The target is a TraR/DksA family transcriptional regulator from Shewanella.

Target sequence: MSTTHIRHELSELEANLRKEIGALPPFLEAIGEHYASLSLAELIDKLAQTPLADHPLFCQLNKLDAAFCQLDLGLYGLCSDCEAEIETERLSQDPTEQRCASCAEHYQHEHRHELRLTH

Starting binder: ELEEKREKFLKALERLSRYINAIKILIQKGGKNGPTFEEILRDKESSYKLLKKRLKKIEEELEKEEKEE

Here is the predicted structure of the unmutated complex.
Amino acid sequence: MSTTHIRHELSELEANLRKEIGALPPFLEAIGEHYASLSLAELIDKLAQTPLADHPLFCQLNKLDAAFCQLDLGLYGLCSDCEAEIETERLSQDPTEQRCASCAEHYQHEHRHELRLTH
Amino acid sequence: ELEEKREKFLKALERLSRYINAIKILIQKGGKNGPTFEEILRDKESSYKLLKKRLKKIEEELEKEEKEE
Repeated sequence: MSTTHIRHELSELEANLRKEIGALPPFLEAIGEHYASLSLAELIDKLAQTPLADHPLFCQLNKLDAAFCQLDLGLYGLCSDCEAEIETERLSQDPTEQRCASCAEHYQHEHRHELRLTH
Repeated sequence: ELEEKREKFLKALERLSRYINAIKILIQKGGKNGPTFEEILRDKESSYKLLKKRLKKIEEELEKEEKEE
């Protein structure tokens, strides 16, 4: 709810992701020993230039950066597709969520739901 | 302040444009087993459109403010 609480959650996630990166020798070799002093944006820029852009952590870093950016711009919690407020429960489960349930589920989930419900 | 807000949006759009171009190149190279580059691209393109829309509103507000002052 509050900006301070949200920033704390995002910072905790950042710390966890950075810990995972530090445990991966190929990441340390690609970024260098000074990765801890890099901003999130600098980290993403460096990784995008390496084969490690294929690693799942790269996707997670991009989502985290987007969440921080939206927070700084006053847009945190708004769906990127329709601008509606993202459900509080979705943001509780993933503070980097960028879409409301409707936009996230529009095409594929409607097909899956129809298939399940026709049983 | 609106001018400071405008600058933040411009910087964010510039960064998004660079990321979008880089991701498009990665997709063209055909990375099959990496993260879902297409999902990342879709996310960044949605954000770019939203920020462009909001920037236009900020610029319109700045223009009105200058005329009234």

All structures and binding effects here come from computation, with nothing measured in a lab.

## Candidate 1

Problem: How does R15N+D43K, one mutation in each binder helix, compare with the starting design, our first reference?

Solution: Predicted binding is greatly reduced, and the binder cannot be placed reliably. In the reference, R15 forms a salt bridge with the target's D65, and D43 with its R99. Removing one charge and reversing the other probably undoes both pairings.

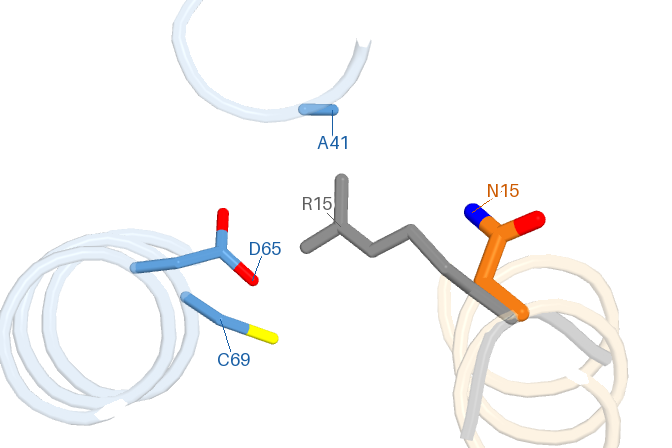
R15N laid onto the reference pose near target A41, D65 and C69, with the old side chain gray, the new one orange and target residues blue. Here and below, any dashes link polar atoms that lie close in one sampled model; the description keeps to bonds found in a majority of the models.

## Candidate 2

Problem: What does A12E+Y19I+L26F do in helix 1?

Solution: Predicted binding is about unchanged, so the reference stays. E12 rests more fully against the target's C69 and L73 than alanine did. I19 loses the target's I44, and F26 finds no lasting partner. Gains and losses may cancel.

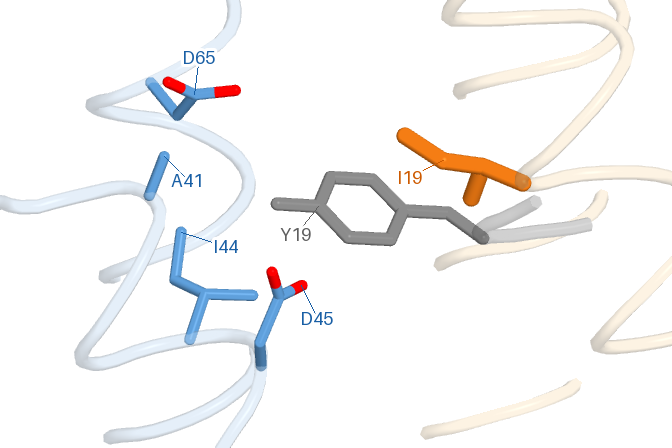
Y19I with target A41, I44, D45 and D65.

## Candidate 3

Problem: How does Y19H+D43E+L50F fare across the two helices?

Solution: It comes out behind in the prediction. H19 adds a hydrogen bond to the target's D45, and F50 reaches its L75 and L78. The longer E43 still pairs with target R99 but lets go of Q98, which may outweigh those additions.

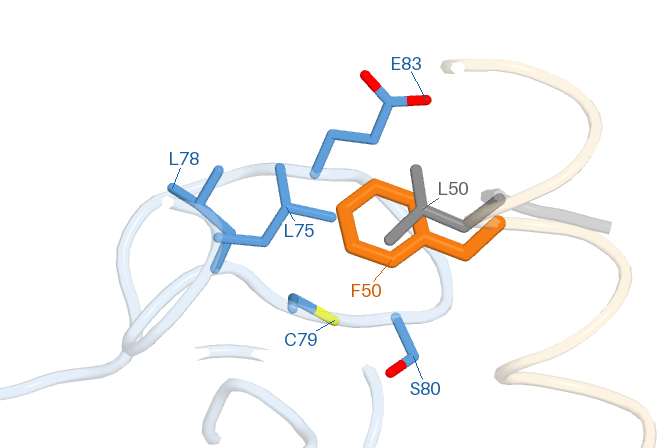
L50F with target L75, L78, C79, S80 and E83.

## Candidate 4

Problem: What happens when F9D+Y19L replaces two aromatic rings in helix 1?

Solution: The candidate falls far behind in the prediction, with no dependable binding position. F9 lay against the target's L73 and L75, and Y19 against its I44. A charged aspartate is a poor partner for leucines, though Y19L may share the blame.

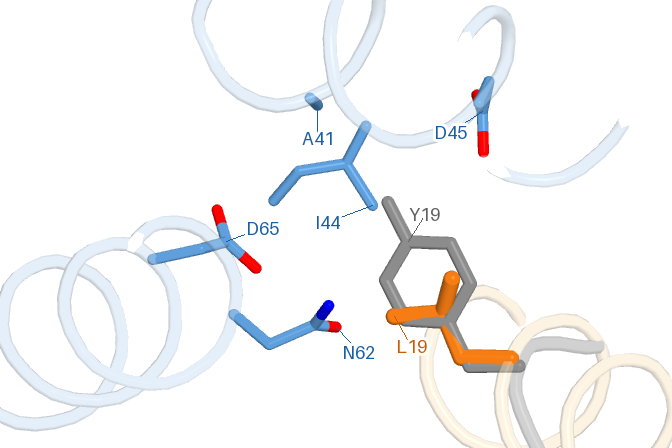
Y19L laid onto the reference pose near target A41, I44, D45, N62 and D65.

## Candidate 5

Problem: What comes of A22T+R54N, one mutation per helix?

Solution: Predicted binding is improved, and this becomes the reference. T22 brushes the target's A48. N54 stays against target L75 and trades arginine's salt bridge with E83 for a hydrogen bond. Elsewhere, binder N33, T36 and L50 gain contacts with target D54, C59 and L75, respectively, so the benefit may come from a closer overall fit.

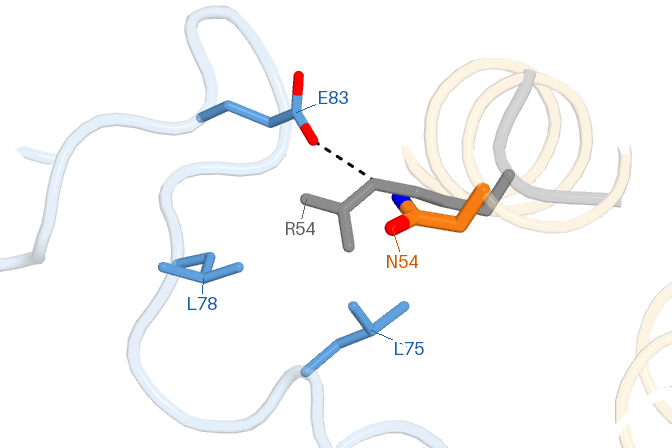
R54N with target L75, L78 and E83.

## Candidate 6

Problem: What is the effect of removing two charges with K8A+D43N?

Solution: The prediction is about level, and the reference stands. K8 only grazed the target. N43, similar in size to aspartate, stays against the target's Q98 and hydrogen-bonds to its R99, suggesting that a full charge is optional here.

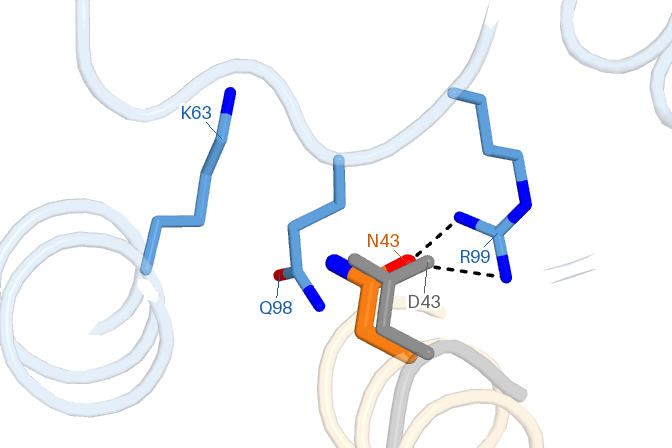
D43N with target K63, Q98 and R99.

## Candidate 7

Problem: Where does F37Y+S46E+N54K, all in helix 2, land?

Solution: Predicted binding is reduced. Y37 hydrogen-bonds to the target's D54 but leaves its F58. S46 had hydrogen-bonded to target D81 and R99, whereas E46 puts a negative charge beside D81. That likely repulsion may outweigh the salt bridge K54 makes with target E83.

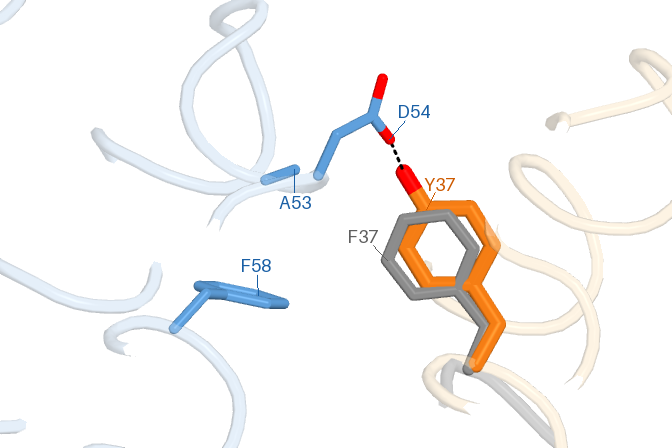
F37Y with target A53, D54 and F58.

## Candidate 8

Problem: How does helix 2 respond to I40F+R42P+D43E?

Solution: Predicted binding drops sharply. I40 nestled against the target's F58, C59 and N62, but the bulkier F40 holds none of them. The mutations at 42 and 43 lose salt bridges to target D81 and R99, respectively. Proline also tends to disrupt helices, so several causes are plausible.

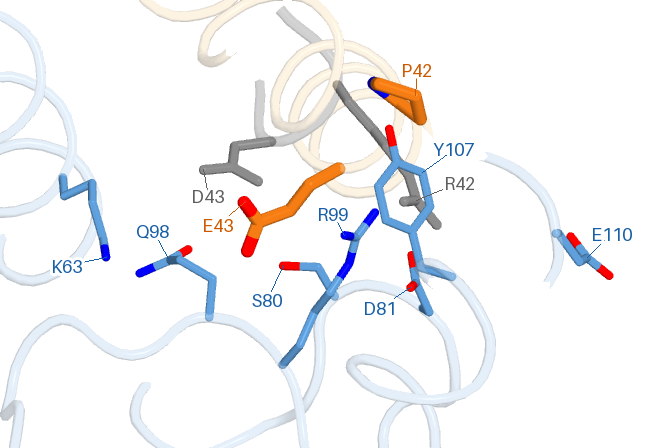
D43E and R42P with target K63, S80, D81, Q98, R99, Y107 and E110.

## Candidate 9

Problem: What do the larger side chains of T36I+K44Y do in helix 2?

Solution: They leave the candidate far behind in the prediction. Y44 keeps lysine's hydrogen bond to the target's N62, but I36 loses its C59. Binder I23 and F37 also part from target F58, and E39 from K63, hinting that the surrounding fit is disturbed.

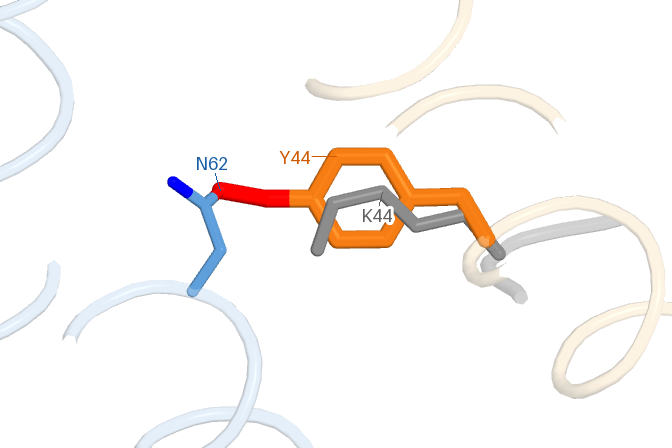
K44Y with target N62.

## Candidate 10

Problem: How does E39Y+K44H, adding two rings to helix 2, compare?

Solution: It comes out behind in the prediction. Y39 gives up the salt bridge with the target's K63 and meets its Y107 and H111 instead. H44 retains target N62, while binder N54 loses its hydrogen bond to target E83. These contacts do not single out a cause.

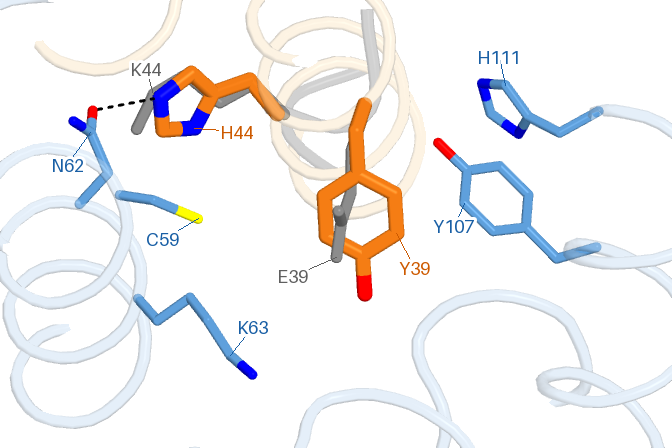
E39Y and K44H with target C59, N62, K63, Y107 and H111.

## Candidate 11

Problem: What follows from E39D+R42H in helix 2?

Solution: Predicted binding barely moves, and the reference is kept. D39 swaps the target's K63 for a hydrogen bond to its Y107. H42 loses the salt bridge with target D81 but hydrogen-bonds to R99, where arginine had faced a like charge. These look like even trades.

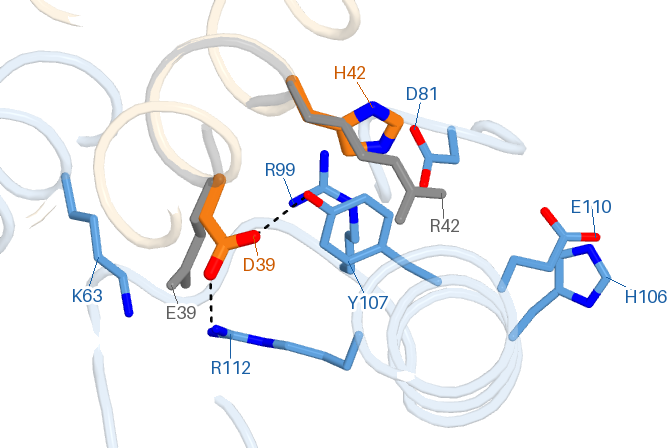
R42H and E39D with target K63, D81, R99, H106, Y107, E110 and R112.

## Candidate 12

Problem: How does K8W+E39S+D43T, spanning both helices, turn out?

Solution: Predicted binding is much reduced. W8 lies against the target's D72 and L73, S39 bonds to its R99, and T43 to its S80 and Q98. But the binder shifts, pulling its F9 off target L73 and L75 and its I23 off F58. The new contacts apparently cannot replace that hydrophobic packing.

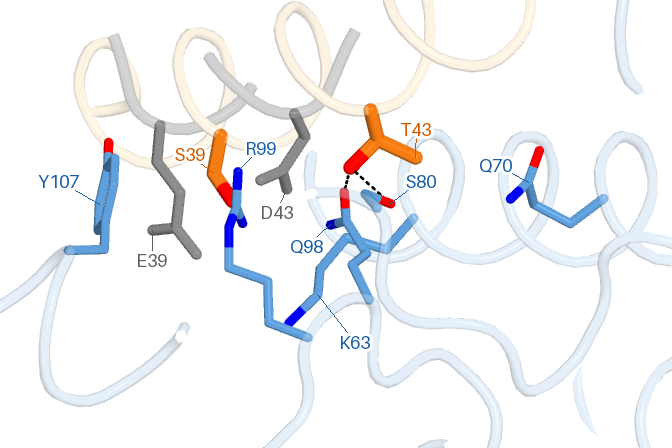
D43T and E39S with target K63, Q70, S80, Q98, R99 and Y107.

## Candidate 13

Problem: What does Y19L+T22S+L50Y change?

Solution: The candidate trails the reference in the prediction. L19 only skims the target's I44, and S22 loses the light touch on its A48. Y50 adds target S80, but binder F37 leaves target F58. Looser hydrophobic packing is a possible explanation.

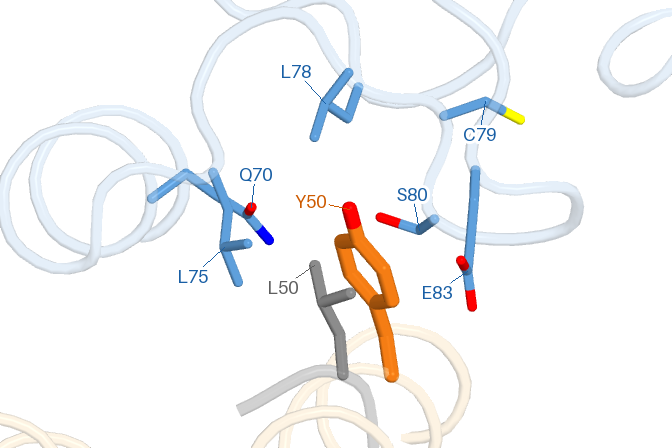
L50Y with target Q70, L75, L78, C79, S80 and E83.

## Candidate 14

Problem: How does Y19F+P35E+T36M, in helix 1 and early helix 2, perform?

Solution: It comes out ahead in the prediction and is the new reference. F19, without tyrosine's hydroxyl, contacts the target's A41 as well as I44. The long, flexible M36 extends beyond target C59 to D54 and H55. Position 35 has no lasting target contact before or after. Broader packing probably helps, but no mutation can be credited alone.

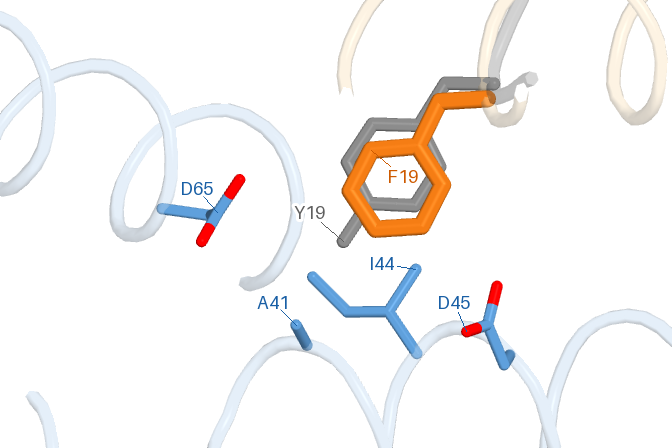
Y19F with target A41, I44, D45 and D65.

## Candidate 15

Problem: What does N33D+E45Q+S47L do in the loop and helix 2?

Solution: Predicted binding is essentially unchanged, leaving the reference in place. D33 still touches the target's D54 but loses the hydrogen bonds. L47 exchanges serine's bond to target Q98 for packing against A66 and Q70, perhaps compensating. Position 45 stays out of the interface.

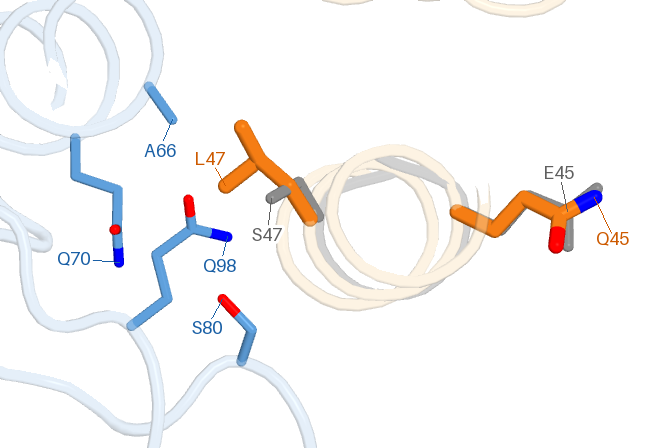
S47L and E45Q with target A66, Q70, S80 and Q98.

## Candidate 16

Problem: How does F9Y+K53D+N54V, toward the binder's two ends, fare?

Solution: It roughly ties in the prediction and is not kept. Y9 preserves contact with the target's L73 and L75 and hydrogen-bonds to the L73 backbone. That may offset D53 facing target E83 with a like charge, where lysine had a salt bridge, and V54 only grazing L75.

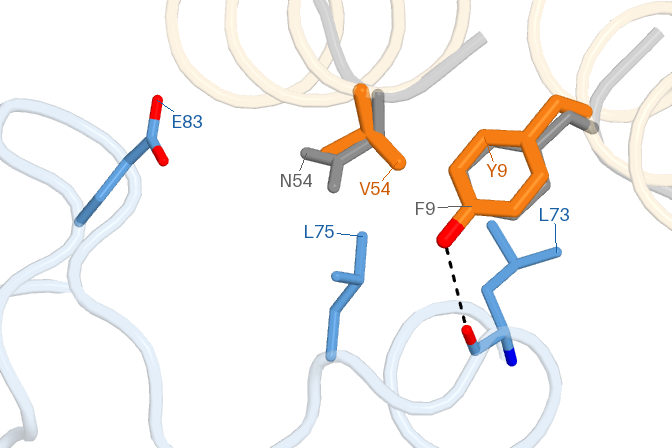
F9Y and N54V with target L73, L75 and E83.

## Candidate 17

Problem: What happens when D43N+E45Q turns two helix 2 acids into amides?

Solution: Predicted binding stays about the same, as does the reference. N43 again holds the target's Q98 and hydrogen-bonds to its R99, while Q45 has no steady partner. Binder E39 loses its salt bridge to target K63 at no clear cost.

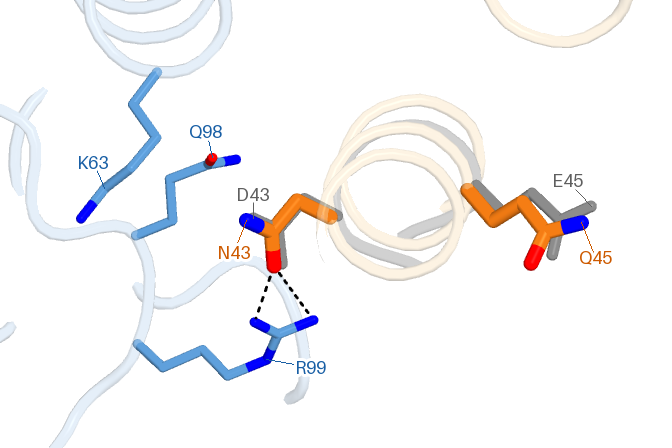
D43N and E45Q with target K63, Q98 and R99.

## Candidate 18

Problem: What is the result of K44Q+L50I+L51E in helix 2?

Solution: Predicted binding is greatly reduced. Q44 loses the target's N62, and I50 its L75. E51 hydrogen-bonds to target Q70 but sets a charge against hydrophobic L73. Binder F19 also leaves target A41, and I23 and L26 leave F58, so the damage appears to spread across the interface.

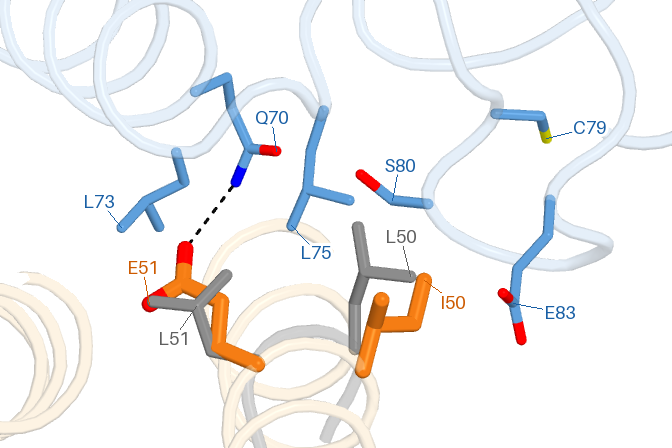
L50I and L51E with target Q70, L73, L75, C79, S80 and E83.

## What the target wants

The best design is candidate 14, which carries Y19F+A22T+P35E+T36M+R54N and comes out ahead of the start in the prediction.

Final binder: ELEEKREKFLKALERLSRFINTIKILIQKGGKNGEMFEEILRDKESSYKLLKKNLKKIEEELEKEEKEE

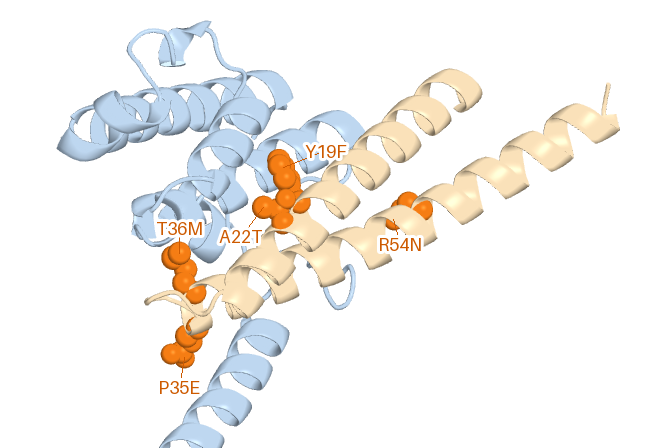
The final complex, with the target pale blue, the binder pale orange and side chains that differ from the start as orange spheres.

Because mutations came in groups, advice on single positions is inferred. The predictions favor hydrophobic coverage: an aromatic ring at binder position 9 and leucines at 50 and 51 for the target's L73 and L75, phenylalanine at 19 for its A41 and I44, and I23, L26, M36, F37 and I40 for the surface around its F58 and C59.

Among polar contacts, they favor binder R15 opposite target D65, K44 beside target N62, a small serine at 46 near target D81, and aspartate or asparagine at 43 for target Q98 and R99. The salt bridges from binder positions 39, 42 and 53 appear more negotiable.

They disfavor acids at binder positions 9, 46 and 51, lysine or glutamate at 43, a bulky ring at 40, proline at 42, and new contacts gained at the expense of the existing hydrophobic fit.